# Mutations in a 76-residue minibinder against an archaeal glycine cleavage H protein

The target was a probable glycine cleavage system H protein from an unclassified Candidatus Bathyarchaeota organism, or possibly one domain of that protein. The binding site consisted of β-strands and adjoining loops, with a mixture of nonpolar, polar and charged side chains.

Target sequence: MGKIEEFDLPEELYYFEEGRSWAKIESDGRVRVGLSDIAVKMASDIIFIRLKPKNATVVQGKGFGTMESSKWVGPLKSPVAGTIVESNDSLTKNPANIVKDPYGEGWAVVIQPTNLEEDLKNLLHNTEQLTTWAKKERENLQNK

Starting binder sequence: MTFEELIEMMLKAADKFGVKESEIKEAYSEDDLKIYQFELDGKRTVFIFDYDENVGMQPYVSGKAPEDLKDYFYNQ

The two are predicted to dock like this:
């Protein structure tokens, strides 16, 4: 079910369009964050990922890390504000995990949110929003 | 360390390896994150200066940067 256009977009997650990142609200209220399949396909070959360490803070749209790919270098933009309580060390040692399993082993950080209710208003969540976004990004990918 | 000090260190390292300031591209710039890049021997060298109030300044050299360039930068 998760395929929309040519992208794997699990519909139970929230997505930050500007950062092409995903957010999963976990049962303890913390937010798991990573890069979506759209981000993976847009980046092509990922050369490195650097994640902010535990205790660093972010706001929506600010970097929780940086990524260099063959085509691009820039911030990994957070879907939510908060404090980073865990960073995935295995991801920085093996960035290929993002490509192989972007929503599982490819997770990047876990955030203790500080503005969740407001931040969620700016995230994509339902099938209609995800389909609209995927069509837009499919055009971006075709245009390079 | 400040962004200004790190940029100066980067400029010295680039100059040491024959890269002029005019050849350095600012790939990203916000108050707390600056990313610079340039080519050296056909390979991209990337400097990342990332500041966080709680953890401080986090400088990093990435890409296909030559090891001796990285050594020069980090040993300033």
């Amino acid at each position: 079910m998760g395929k929309i256009e040519e992208f794997d977009l699990p519909e139970e997650l929230y997505y930050f369009e500007e950062g092409r990142s995903w957010a999963k609200i976990e049962s303890d209220g913390r937010v798991r964050v990573g890069l979506s399949d759209i981000a993976v396909k847009m980046a092509s070959d990922i050369i490195f990922i650097r994640l902010k360490p535990k205790n660093a803070t972010v706001v929506q749209g600010k970097g929780f890390g940086t990524m260099e790919s063959s085509k691009w270098v820039g911030p990994l933009k957070s879907p939510v504000a908060g404090t980073i309580v865990e960073s995935n060390d295995s991801l920085t040692k093996n960035p290929a995990n993002i490509v192989k399993d972007p929503y599982g082993e490819g997770w990047a950080v876990v955030i203790q949110p500080t503005n969740l209710e407001e931040d969620l208003k700016n995230l994509l969540h339902n099938t209609e929003q995800l389909t609209t976004w995927a069509k837009k990004e499919r055009e971006n990918l075709q245009n390079k | 360390m400040t962004f200004e000090e790190l940029i100066e260190m980067m400029l010295k390292a680039a100059d040491k390896f024959g890269v002029k300031e005019s050849e350095i591209k600012e790939a990203y710039s916000e108050d707390d994150l600056k990313i610079y890049q340039f080519e050296l021997d056909g390979k991209r060298t990337v400097f990342i200066f990332d500041y966080d109030e709680n953890v401080g300044m986090q400088p990093y050299v990435s890409g296909k940067a030559p090891e001796d360039l990285k050594d020069y930068f980090y040993n300033q």

All structures and effects on binding were predicted computationally, and none was measured. In each round, mutations were made in the best design so far, termed the reference, and the variant was compared with it.

## Loops and charged contacts

Round 1 combined E21->K and G63->S in the binder's loops. E21 had no persistent contact with the target, whereas the G63 backbone formed a hydrogen bond with target E68. Predicted affinity was essentially unchanged, and the starting design remained the reference. Neither new residue engaged the target, and binder S62 lost its packing against target F48, which suggested that the lost contacts contributed little.

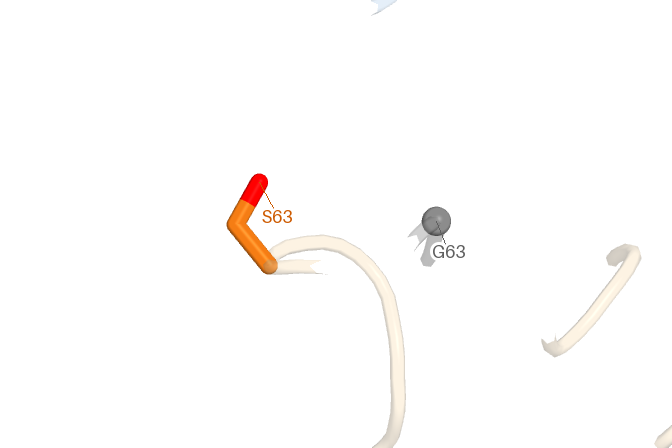
G63->S with the old binder overlaid on the new pose, the old side chain gray and the new one orange; target residues, blue in other close-ups, are too distant to appear. In every panel, a dashed line is a polar contact in that particular model; the description keeps to bonds found in a majority of the models.

Round 2 paired D32->N with R44->A. Binder D32 had formed a salt bridge with target K62, while R44 lay against target E68, paired with its charge and hydrogen-bonded to the backbone of target S69 and S70. The modelled interaction stayed about as strong, and the pair was not kept. N32 made no lasting contact and A44 only grazed target E68, but binder E30 took over the bridge to target K62. That replacement may have offset part of the loss.

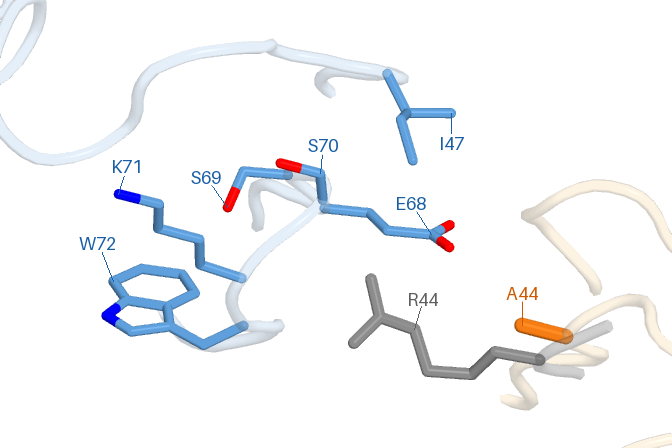
R44->A beside target E68, S69, S70 and their neighbors.

In round 3, E30->D shortened a side chain on the binder's first strand that had no regular target partner in the reference. The mutation was predicted to stabilize the complex and was carried forward. D30 formed a salt bridge with target K62, although binder D50 lost its bridge to target R50. Aspartate has one fewer rotatable bond than glutamate and may have presented the same charge with less loss of freedom.

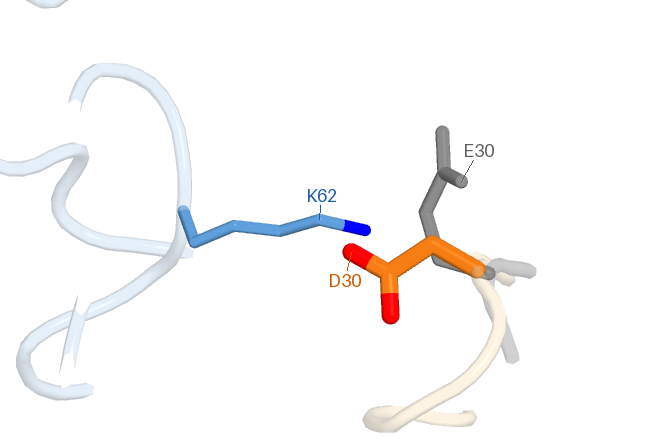
E30->D and target K62.

## The binder's strands and the facing target surface

Round 4 introduced I35->H on the binder's second strand, where isoleucine had rested on target V73 and G74. Predicted affinity was lower, and the mutation was discarded. H35 hydrogen-bonded to target T66 and packed against T66, G74 and P75, but the contact with target V73 disappeared, as did that between binder L33 and target T66. The new hydrogen bond apparently did not repay the disturbed hydrophobic packing.

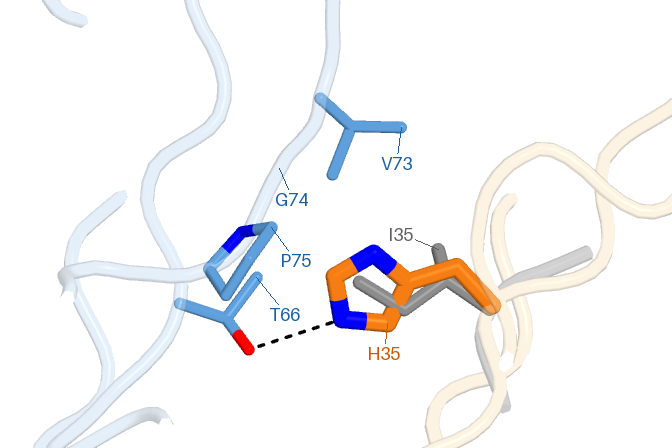
I35->H among target T66, V73, G74 and P75.

Round 5 tested Y28->Q, replacing a binder ring that lay against target P75. The modelled interaction became weaker, so tyrosine stayed. Q28 still touched P75, but the bridge from binder D30 to target K62 was lost. Aromatic rings stack well on proline, and a flexible amide was probably a poor substitute.

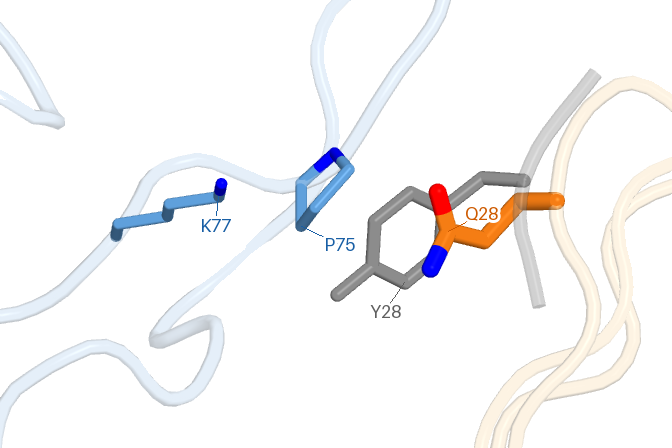
Y28->Q near target P75 and K77.

Round 6 combined I35->E and Y60->W. In the reference, binder I35 contacted target V73 and G74, and Y60, on the fourth strand, contacted target R50. The pair was predicted to destabilize the complex severely and was dropped. E35 retained only the G74 contact, W60 still lay against R50, and binder L33 again left target T66. Placing a carboxylate on a largely nonpolar patch was a plausible cause, although a penalty from the bulkier tryptophan could not be excluded.

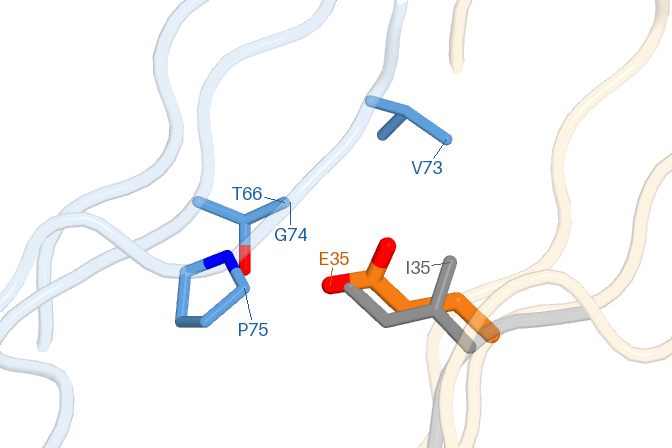
I35->E facing target T66, V73, G74 and P75.

Round 7 made Q58->M and Y60->F, both on the fourth strand. Binder Q58 had only brushed target R50, against which Y60 packed. Predicted affinity was higher, and both mutations joined D30 in the reference. M58 reached target P53, and F60 contacted target F48 as well as R50, while binder V55 lost contact with target N55. The less polar side chains probably suited the target's proline and phenylalanine rings, but their individual contributions were not resolved.

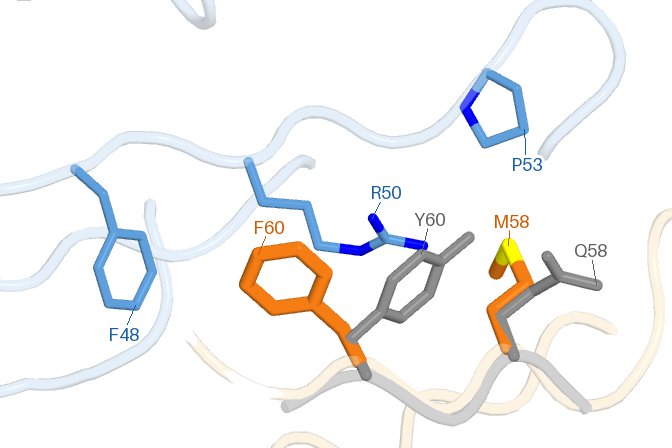
Q58->M and Y60->F with target F48, R50 and P53.

In round 8, A27->Y enlarged a first-strand residue that had been in marginal contact with target V73. The modelled interaction became much weaker, and alanine was retained. Y27 did pack against V73, but binder D52 lost a salt bridge to target K52, and binder S62 separated from target F48. These losses elsewhere suggested that the large ring shifted the way the binder sat on the target.

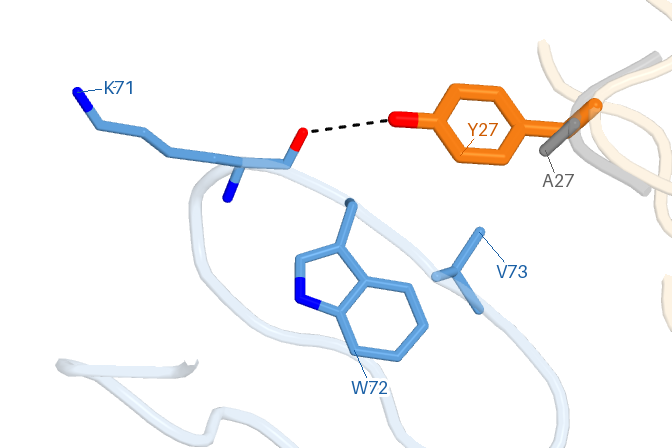
A27->Y next to target K71, W72 and V73.

Round 9 coupled I35->L with N54->S. Binder I35 had covered target V73 and G74, and the loop residue N54 had hydrogen-bonded to the backbone of target N55. The variant had lower predicted affinity and was set aside. L35 preserved the isoleucine contacts and added target T66, whereas S54 lost the hydrogen bond and only skimmed target N55 and T57. Either that loss or the removal of a β-branched, strand-favoring isoleucine could have been responsible.

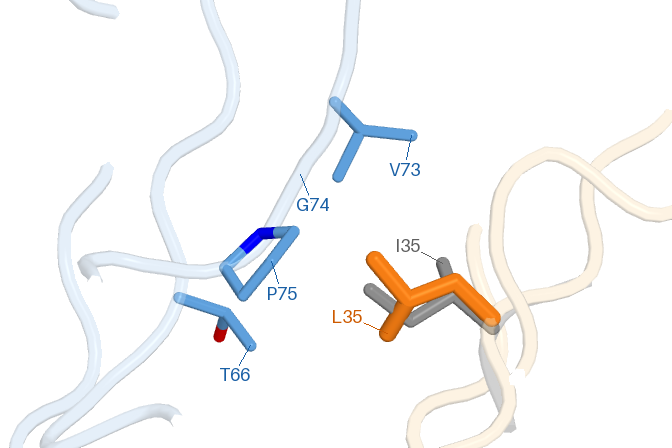
I35->L opposite target T66, V73, G74 and P75.

Round 10 examined Q37->I, at a second-strand position that scarcely reached target V73. Predicted affinity remained about the same, and the reference stood. I37 was equally peripheral to V73, so its added hydrophobic surface probably went largely unburied.

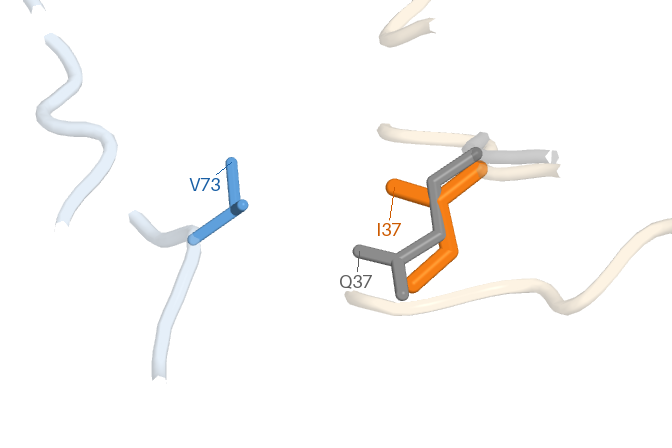
Q37->I and target V73.

Round 11 repeated I35->H, now in the binder carrying M58 and F60, where isoleucine still contacted target V73 and G74. It was again predicted to destabilize the complex and was rejected. H35 made the same contacts as in round 4, and binder L33 again lost target T66. A regained hydrogen bond from the binder G63 backbone to target E68 did not compensate, which supported a local preference for isoleucine over histidine.

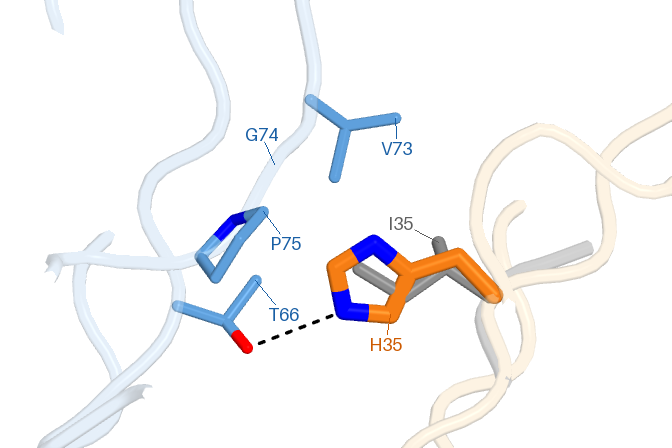
I35->H with target T66, V73, G74 and P75.

## The third strand and nearby loops

In round 12, E53->K reversed the charge of a binder loop residue that lightly touched target T57. The modelled interaction was little altered, and the mutation was not adopted. K53 packed against T57 but formed no salt bridge, consistent with a position where the sign of the charge mattered little.

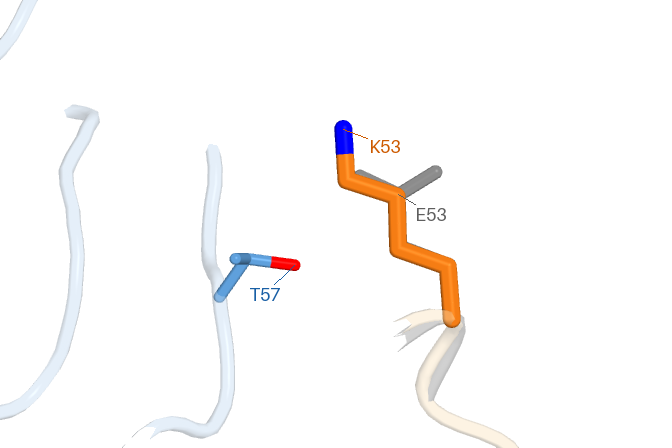
E53->K beside target T57.

Round 13 placed V46->K on the third strand, where valine had packed against target F48. Predicted affinity fell sharply, and valine was kept. K46 left F48 for target V73 and E68, forming a salt bridge with the latter, while binder R44 lost its contacts with target E68 and S69. Because removing R44 had been tolerated in round 2, the likelier costs were the lost packing on F48 and the introduction of a charge among nonpolar residues.

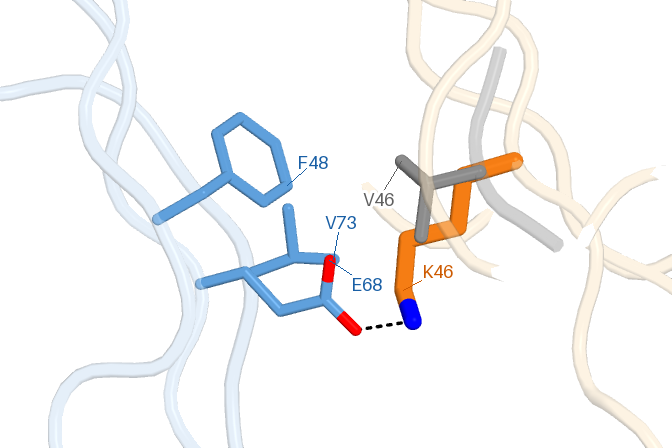
V46->K among target F48, E68 and V73.

Round 14 altered the loop after the fourth strand with S62->E and K64->R. The original residues had contacted target F48 and I47, respectively. No appreciable change in stability was predicted for the complex, and neither mutation was retained. E62 stayed on F48 and gained a salt bridge with target R50, but R64 hardly reached I47 and binder L33 lost target T66. Gains and losses may have cancelled.

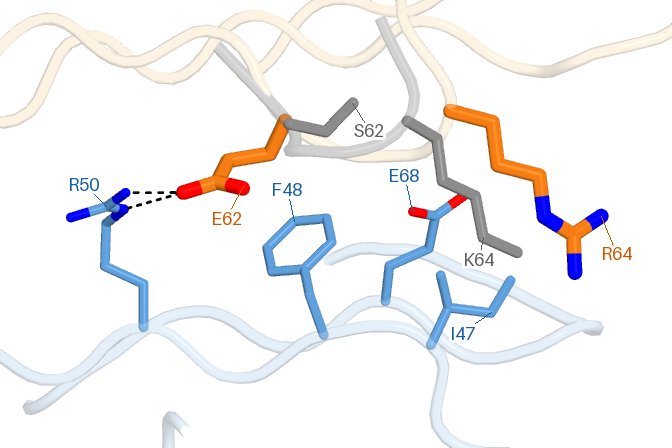
S62->E and K64->R with target I47, F48, R50 and E68.

Round 15 introduced G63->P in the same loop, where glycine had no sustained target contact in the current reference. The modelled interaction became stronger, and this variant became the reference. P63 packed against target F48, and binder D50 gained packing against target R50. Proline probably supplied nonpolar surface while stiffening the loop, which serine at this position in round 1 would not have done.

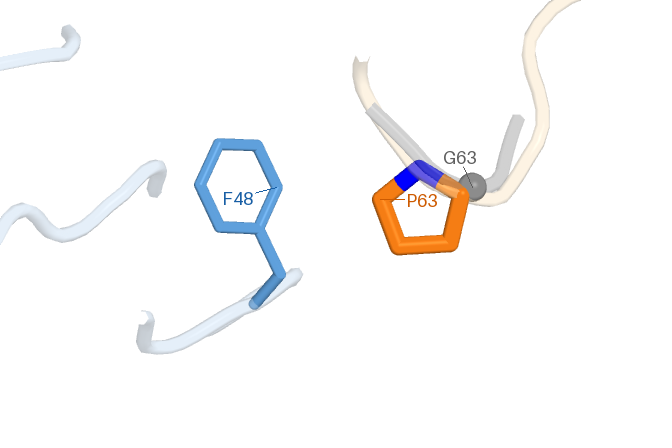
G63->P and target F48.

## The first strand and its adjoining loop

In round 16, Y28->A removed the binder ring that rested on target P75. This was predicted to destabilize the complex, and the reference was unchanged. A28 no longer engaged the target, binder D50 lost its packing against target R50, and binder D52 lost its bridge to target K52. Together with round 5, the result suggested that the ring helped to seat the binder and so maintained contacts beyond its own.

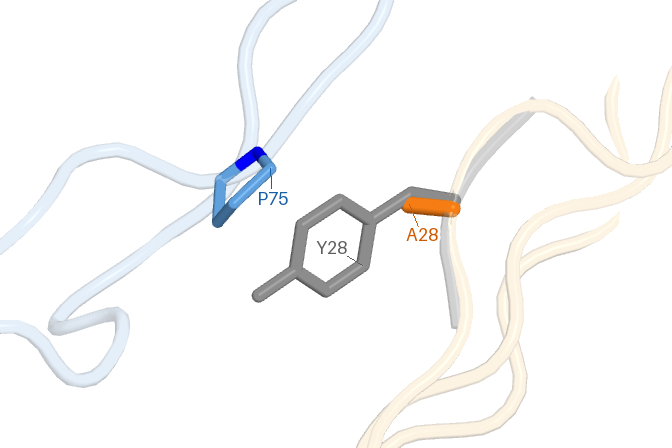
Y28->A and target P75.

Round 17 tested D32->N alone, at a binder loop position that by then had no stable target contact. Predicted affinity was similar, and aspartate was left in place. N32 likewise found no partner. With binder D30 paired to target K62, the charge at position 32 appeared dispensable.

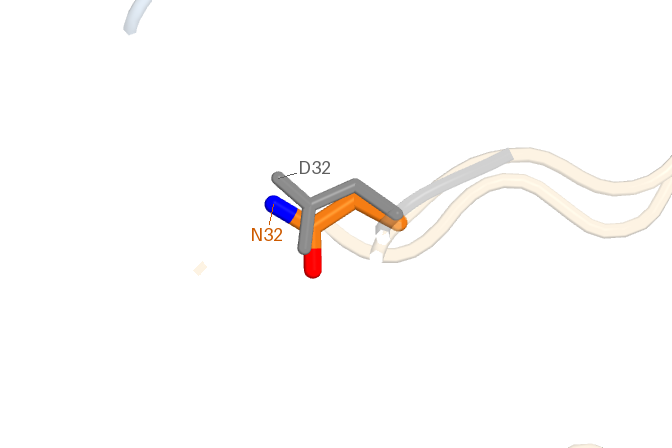
D32->N, with no target residue near enough to be shown.

## The interface as a whole

The best design was the round 15 variant, which carried E30->D, Q58->M, Y60->F and G63->P. Its predicted affinity was far higher than that of the starting binder, and its interface was modelled with confidence.

Final binder sequence: MTFEELIEMMLKAADKFGVKESEIKEAYSDDDLKIYQFELDGKRTVFIFDYDENVGMMPFVSPKAPEDLKDYFYNQ

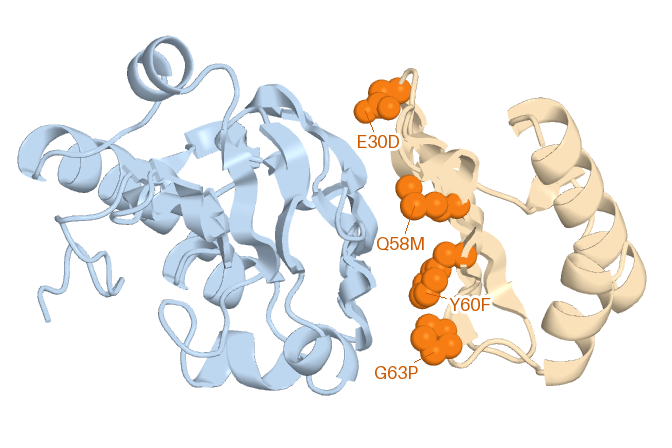
The final complex, with the target pale blue, the binder pale orange and the side chains that differ from the start as orange spheres.

The predictions favored a binder that surrounded target F48 with mostly nonpolar side chains. Binder V46, I48, F60 and P63 did so, alongside S62, and M58 and V55 extended the nonpolar surface to target P53. On target V73, G74 and P75, they favored a β-branched aliphatic residue at binder position 35, an aromatic ring at 28 and a small residue at 27, with binder L33 spanning target T66 and P75.

Among the polar contacts, aspartate was preferred to glutamate at binder position 30, opposite target K62. The best model also paired binder D50 and D52 with target R50 and K52, and binder N54 with the backbone of target N55, although none of these binder residues was mutated alone. Mutations at binder positions 21, 32, 37, 44, 53, 62 and 64, several of them tested only in pairs, made little predicted difference.

The predictions argued against polar or charged replacements at binder positions 35 and 46, a bulky ring at 27 and removal of the ring at 28. Where a new hydrogen bond or salt bridge came at the expense of the packing made by I35 or V46, predicted affinity was lower.